# Nanobody variants against a HybE family chaperone

The target is the [NiFe] hydrogenase assembly HybE family chaperone from Rhodocyclus tenuis.

Target sequence: MPAIGNSPSASPAIAPAAPAVSGALHLHRDNPSTLLEAVFGDVGRQRMAGLPFLNPRLRVEAVDFADWQGHWLGVLITPWAMNLLLLPASEQGWPRLTQGAIRRVAFAAGNYDFVASVDARLGELHTCSLFSPVLEFADQDSARQTARAARIALTTLDDLAAVDTHAAGEISAPLSRRDFLRRAWR

Starting nanobody, numbered sequentially along the chain: DVQLQESGGGSVQAGGSLTLSCTASGLISNYNPMGWYRQAPGKERELIATIASAGITIYKDSVQGRFIITRDNTGDNTKSTVTLQMNRLKPEDTAVYYCNTIDLLWYKETWGQGTRVTVSS

In silico complex, binder last:
């Protein structure tokens, strides 16, 4: 690839030692769901070549992207994975990271490691895998229901209400939200 | 960038065993599957074994029970190693074996250079 002929500066008013990250932060003033579906729909069309772990019963869908602490948090379903995504709505409170860098994000349900990714259309986003792969989902509706449950469980203070559901017909010990997310995480 | 380094190929008599190893460097998530494909001369590359997060494994039918894929997820998240223990080898297992990993956010593959396995009758 040709060298990027750049010295992009995040801010000309800030001391030069601050950014390890080049390029301007792409901010999402509006809900990024439609853009996410377009971008990852393109990924699916361009890169699907019969690789393992593809679930053909699923399609790309952005689920329940909404404000969380000033930024967009939601779940992206694809035929190959289900991921929590964080996208910036403003520069405030967004830690700039380079591709592949990890940060811990604290939710009501616990702390989770997110990995930074940089895309030409989406800009910088931080991602955490929920399911990799997604072969266990029989259809889009079941994947969506799981995505919604994960989004709710992650950000609510009541660990037992959303995930302490009893399977029909058996005695159940309470399943904590952390245990549910840990199982989905695997 | 993820870089894959394979080792362990060689020649063996039918019925013998070999262990292939693949180290991924720059890999930062145990959620990306790693696995092995093989390609015999004049044939298409085929999946042999792969292991994803949550311990999910897939094996080609003809190697199930003979080949075992394992992954070492201990240590830091910049390095990951997958091994393929190949037992009761047959001449039809002769091929170049390629390590592979898939970035499951972007559905992007990375391949190793390949290591040759020859099984003599």
């Amino acid at each position: 690839m040709p060298a990027i002929g750049n010295s992009p500066s995040a801010s000309p008013a800030i001391a030069p030692a601050a950014p390890a990250v080049s390029g301007a932060l792409h901010l999402h003033r509006d809900n990024p769901s439609t853009l996410l579906e377009a971008v990852f729909g393109d990924v699916g069309r361009q890169r699907m070549a019969g690789l393992p772990f593809l679930n053909p019963r699923l399609r790309v869908e952005a689920v329940d992207f909404a404000d969380w602490q000033g930024h967009w948090l939601g779940v992206l379903i694809t035929p190959w994975a289900m991921n929590l995504l964080l996208l910036p709505a403003s520069e405030q409170g967004w830690p700039r990271l380079t591709q592949g860098a990890i940060r811990r994000v604290a939710f009501a349900a616990g702390n989770y490691d997110f990995v930074a990714s940089v895309d030409a259309r989406l800009g910088e986003l931080h991602t955490c895998s929920l399911f990799s792969p997604v072969l266990e989902f029989a259809d889009q509706d079941s994947a969506r229901q799981t995505a919604r449950a994960a989004r709710i469980a992650l950000t609510t203070l009541d660990d037992l209400a959303a995930v302490d559901t009893h399977a029909a017909g058996e005695i159940s010990a309470p399943l904590s939200r952390r245990d549910f997310l840990r199982r989905a995480w695997r | 960038d993820v870089q894959l380094q394979e080792s362990g190929g060689g020649s063996v008599q039918a019925g013998g065993s070999l262990t292939l190893s693949c180290t991924a460097s720059g890999l930062i998530s145990n959620y990306n599957p790693m696995g092995w494909y093989r390609q015999a001369p004049g044939k298409e590359r085929e999946l042999i074994a792969t292991i994803a997060s949550a311990g999910i494994t897939i094996y080609k039918d003809s190697v199930q029970g003979r080949f075992i894929i394992t992954r070492d997820n201990t240590g830091d998240n910049t390095k990951s190693t997958v091994t393929l223990q190949m037992n009761r080898l047959k001449p039809e297992d002769t091929a170049v074996y390629y390590c592979n990993t898939i970035d499951l956010l972007w559905y992007k593959e990375t391949w190793g250079q390949g290591t040759r396995v020859t099984v003599s009758s």

All structures and effects described here are computed, not measured by experiment.

## 1. Positions 30, 31 and 105

With N to D at position 30 and Y to R at 31 in CDR1, plus L to F at 105 in CDR3, the binder is predicted to bind more avidly. Position 30 makes no steady contact either way. R31 gives up the tyrosine's contacts with target W185 and hydrogen-bonds to S129. F105 retains target F40, N83 and T127 and reaches the hydrophobic L85 and L125. The binder also shifts, and no single swap can be credited. This mutant becomes the working design.

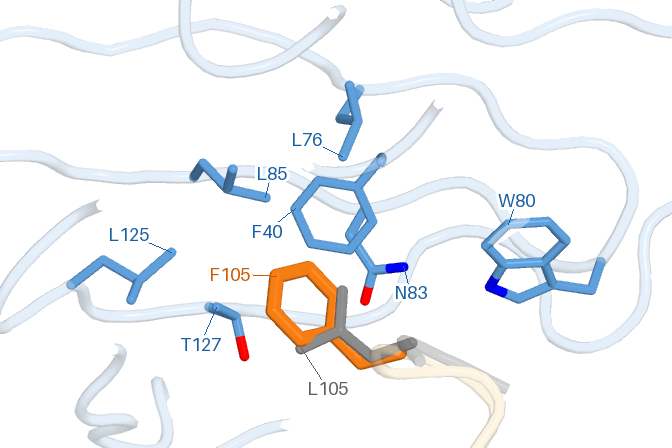
L to F at 105 is shown near target F40, N83, L85, L125 and T127, with the old side chain gray, the new one orange and target residues blue. Here and below, any dashes link polar atoms that lie close in one sampled model; the description keeps to bonds found in a majority of the models.

## 2. Positions 56 and 107

The mutant with I to V at 56 in CDR2 and Y to G at 107 in CDR3 is a keeper, with better predicted binding. Position 56 moves from target P133 to F53. Y107 lay against target R47, L51, L54 and W80, whereas glycine only grazes V43 and R47. Removing the ring may let the loop settle differently, since the binder repositions and its W106 gains target L125. Both swaps carry forward.

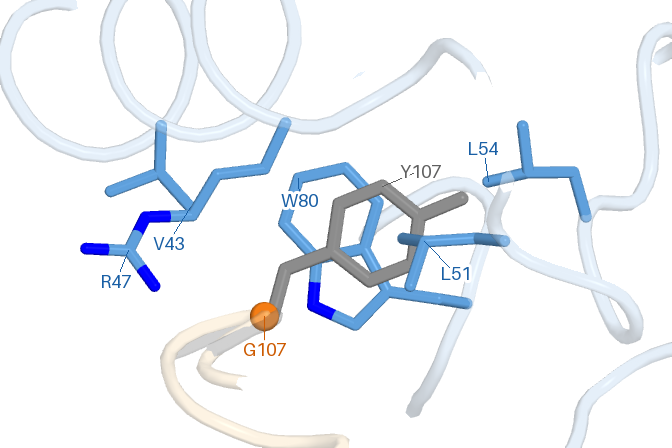
Y to G at 107 is shown with target V43, R47, L51, L54 and W80.

## 3. Positions 30 and 105

Swapping D to R at 30 and F to W at 105 is expected to cost affinity. D30 brushed the target, while R30 finds no steady partner. W105 adds target L76 but loses L125 and the backbone hydrogen bond to W80. The indole may be too bulky here, although the charge reversal could also contribute. Neither swap is kept.

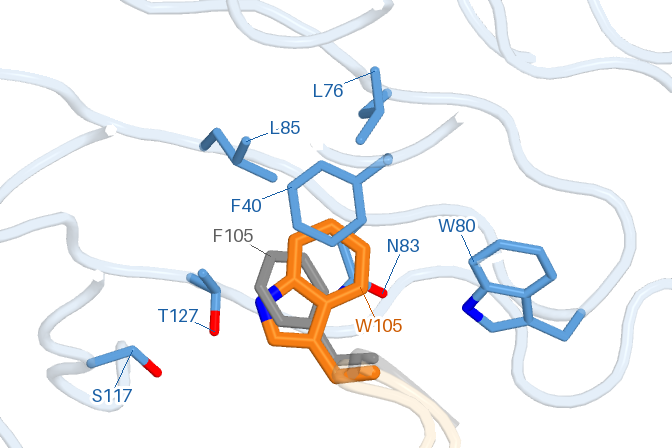
F to W at 105 is shown with target F40, L76, W80, N83, L85 and T127.

## 4. Position 50

T to I at 50 in CDR2 destabilizes the modelled complex. Threonine touched target P52 and F53, but isoleucine holds only F53. Binder I102 and L104 gain F53, while V56 loses it and L104 loses P133. The larger side chain seems to redistribute the packing unfavorably, so T50 stays.

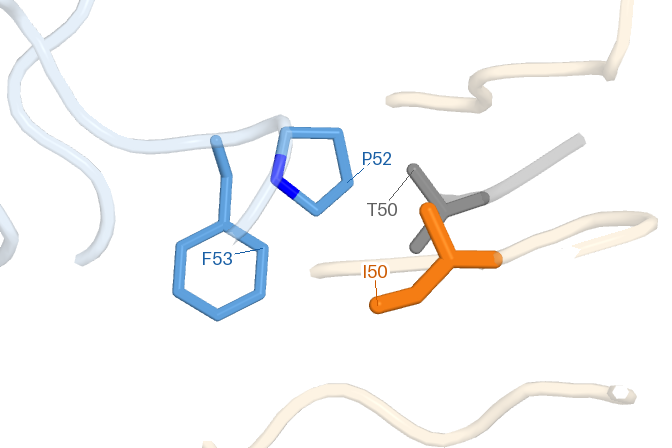
T to I at 50 is shown with target P52 and F53.

## 5. Position 33

With P to M at 33 in CDR1, the binder may well bind more avidly, by prediction. Proline met only target F53, whereas the long, flexible methionine also reaches P133. Binder I102 and L104 pick up F53 as T50 and V56 release it, and I102 adds target M48. The gain could come from this repacking or from removing proline's backbone constraint. M33 joins the working design.

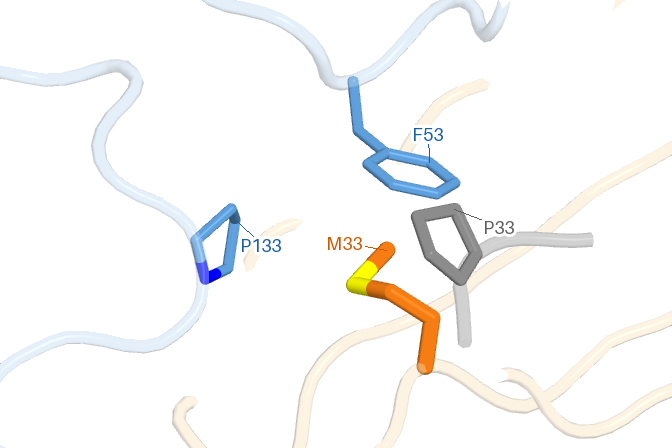
P to M at 33 is shown with target F53 and P133.

## 6. Positions 52 and 58

The mutant with A to R at 52 and I to F at 58, both in CDR2, is dropped, as its predicted binding is far worse. R52 keeps target P133 and adds a hydrogen bond to the S132 backbone. F58, however, loses the isoleucine's hold on target P52 and F53, and binder I28, M33 and L104 also lose contacts. Either larger side chain could be disturbing the fit.

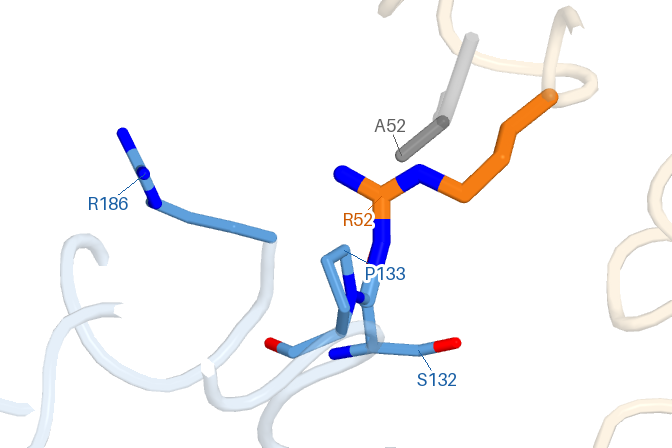
A to R at 52 is shown with target S132, P133 and R186.

## 7. Positions 58 and 107

Swapping I to M at 58 and G to H at 107 is predicted to lower affinity sharply. M58 keeps target P52 and F53 and adds L135. H107 rests against target R47, M48 and L51, where glycine made only glancing contact. These added contacts do not explain the loss, though the loop may need glycine's flexibility. The working design is unchanged.

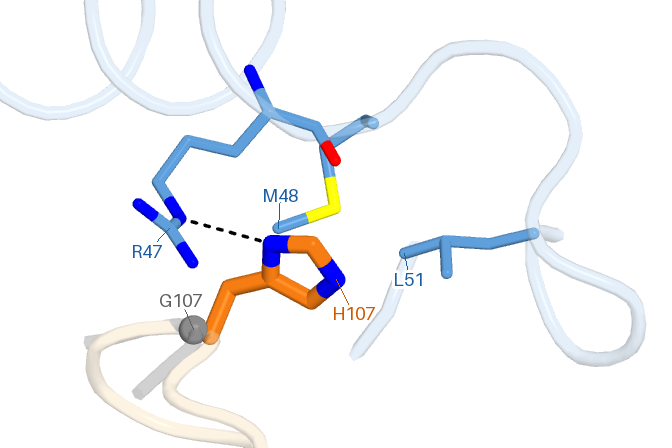
G to H at 107 is shown with target R47, M48 and L51.

## 8. Position 105

F to L at 105 leaves the modelled complex about as stable as before. Leucine keeps target F40, N83 and T127, loses L85 and L125, and restores the backbone hydrogen bond to W80. Phenylalanine's extra reach therefore appears dispensable in this background, which cautions against crediting it for mutant 1. F105 is retained.

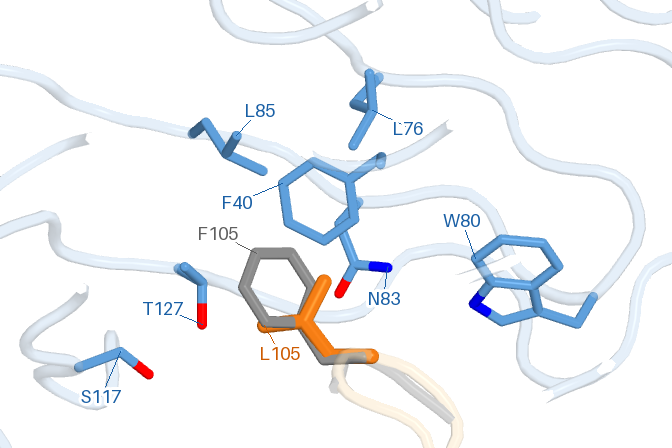
F to L at 105 is shown with target F40, W80, N83, L85 and T127.

## 9. Positions 31, 104 and 107

With R to I at 31, L to V at 104 in CDR3 and G to S at 107, the binder is expected to bind far less avidly. I31 cannot replace the arginine's hydrogen bond to target T127. V104 keeps the backbone bond to target W80 but loses leucine's packing against F53, W80, S132 and P133. S107 gains contact with target M48 and a hydrogen bond to W80, and the binder shifts. The lost packing is a plausible cause but is not isolated. The mutant is discarded.

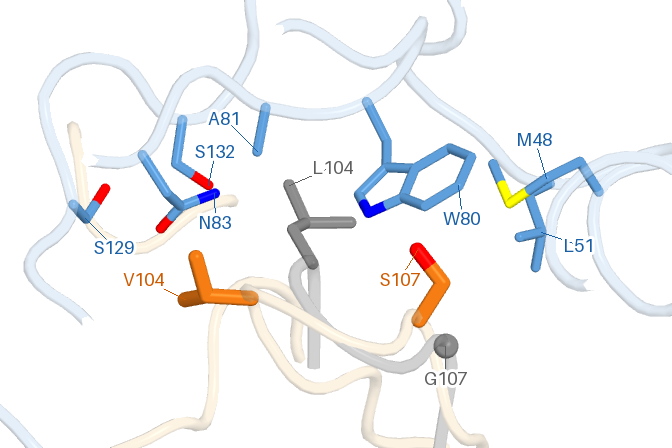
L to V at 104 and G to S at 107 are shown with target M48, L51, W80 and S132.

## 10. Position 104

The mutant with L to G at 104 is set aside, with weaker predicted binding. The backbone bond to target W80 survives, but all the side-chain packing disappears. The binder moves, its M33 losing target P133 and its I102 losing M48 and F53. This lone swap suggests that leucine both fills a largely nonpolar site and steadies its neighbors.

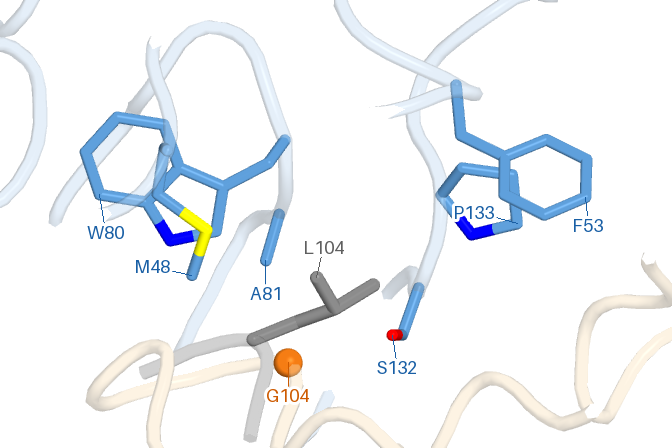
L to G at 104 is shown with target M48, F53, W80, S132 and P133.

## 11. Positions 104, 105 and 109

Swapping L to M at 104, F to L at 105 and E to Q at 109, all in CDR3, is expected to keep about the same affinity. M104 reproduces leucine's contacts, consistent with a site that accepts a nonpolar chain of similar size. L105 behaves as in mutant 8. Q109 skims target R47 and L51, where glutamate had no steady contact. None is carried forward.

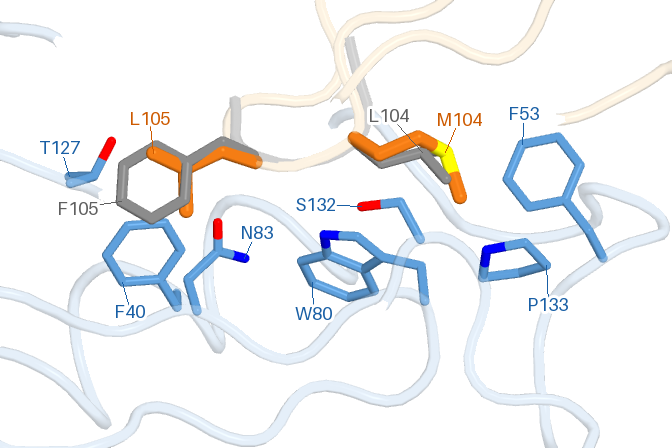
L to M at 104 and F to L at 105 are shown with target F40, F53, W80, N83, T127, S132 and P133.

## 12. Position 102

I to V at 102 in CDR3 leaves the computed stability essentially unchanged. Valine, shorter by one carbon, keeps target F53 but no longer reaches M48, so that contact seems to contribute little. I102 stays.

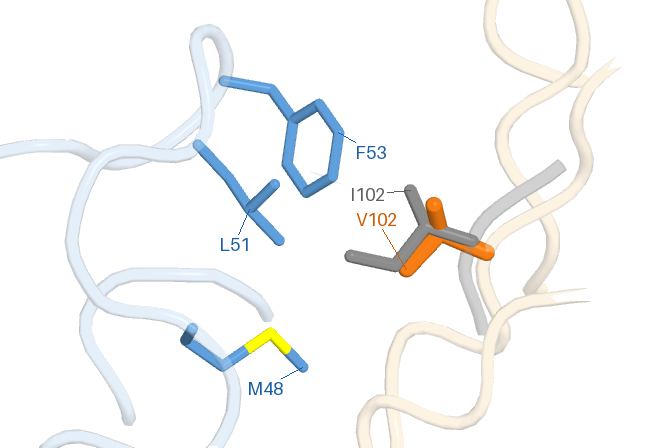
I to V at 102 is shown with target M48, L51 and F53.

## 13. Positions 33 and 54

With M to A at 33 and A to T at 54 in CDR2, the binder is predicted to bind much as before. A33 keeps target F53 but loses P133, which T54 now touches lightly along with S132. Binder T50 and A52 take over F53 from I102 and L104. Unless T54 compensates, the gain in mutant 5 may owe more to removing proline than to methionine's length. The working design stands.

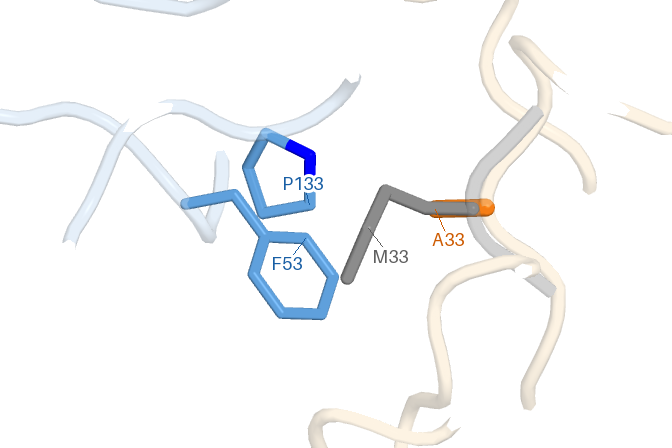
M to A at 33 is shown with target F53 and P133.

## 14. Positions 56, 104 and 105

The mutant with V to P at 56, L to R at 104 and F to I at 105 is rejected, with far worse predicted binding. Position 56 remains marginal at the interface. R104 hydrogen-bonds to target S132 but abandons the packing with F53, W80 and P133, and I105 keeps only F40 and N83. The new polar bonds probably cannot replace the lost nonpolar contact, although proline may also strain CDR2.

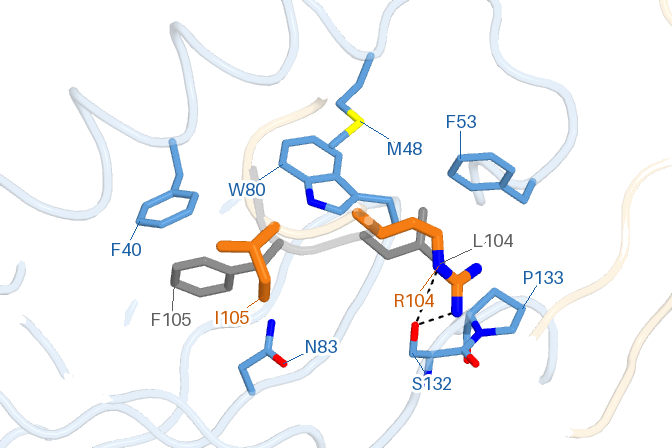
L to R at 104 and F to I at 105 are shown with target F40, F53, W80, N83, S132 and P133.

## 15. Positions 28, 31 and 107

Swapping I to N at 28 in CDR1, R to T at 31 and G to S at 107 is predicted to cause a large loss of affinity. Polar N28 scarcely meets target V115, against which isoleucine packed. The short T31 loses the hydrogen bond to target T127, while S107 contacts R47. Like mutant 9, this one replaces both R31 and G107, so their roles cannot be separated. It is not kept.

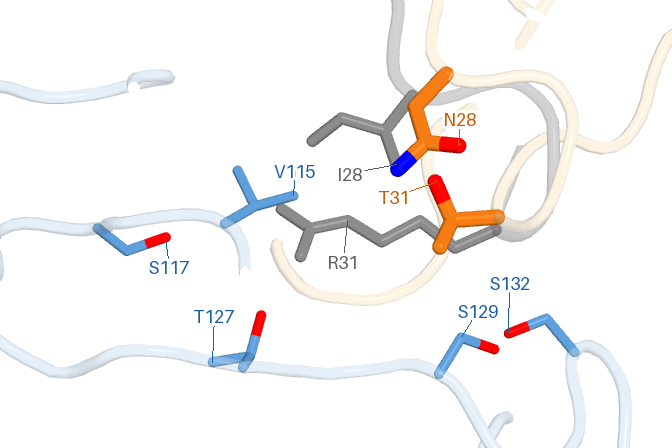
R to T at 31 and I to N at 28 are shown with target V115, T127, S129 and S132.

## Final design and what the target favors

The best design is mutant 5, which differs from the start by D30, R31, M33, V56, F105 and G107. Its predicted binding is far better than the start's, and its interface is modelled with confidence.

Final sequence: DVQLQESGGGSVQAGGSLTLSCTASGLISDRNMMGWYRQAPGKERELIATIASAGVTIYKDSVQGRFIITRDNTGDNTKSTVTLQMNRLKPEDTAVYYCNTIDLFWGKETWGQGTRVTVSS

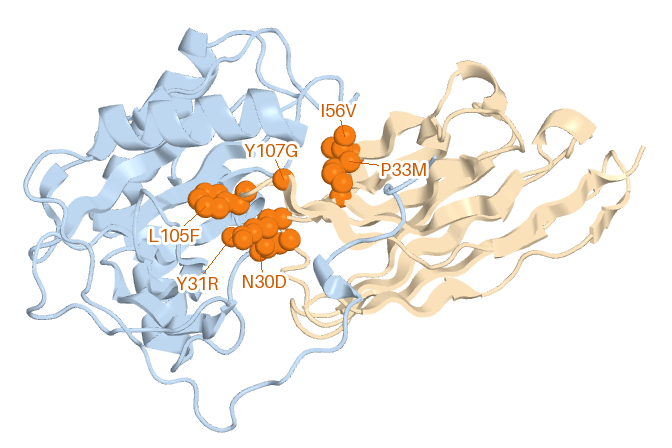
The final complex is shown with the target pale blue, the binder pale orange and the side chains that differ from the start as orange spheres.

The predictions favor a largely hydrophobic interface led by CDR3. Position 104 suits leucine or methionine against target F53, W80, S132 and P133. Position 105 suits phenylalanine or leucine against target F40, N83 and T127. Binder W106, never varied, lies against target F40, D119 and L125 and hydrogen-bonds to S117 and, through the backbone, R47.

Around target P52 and F53, the predictions support threonine at 50, isoleucine or valine at 102, and methionine or possibly alanine at 33. They also lean toward I28 against target V115, R31 bonded to target T127, and A52, I58 and G107, though these were changed only in combinations.

The clearest swaps to avoid are glycine at 104, isoleucine at 50 and a return to proline at 33. Valine or arginine at 104, tryptophan or isoleucine at 105, and serine or histidine at 107 are suspect because they appear only in mutants predicted to bind worse. Added contacts or hydrogen bonds alone do not reliably improve predicted binding to this target.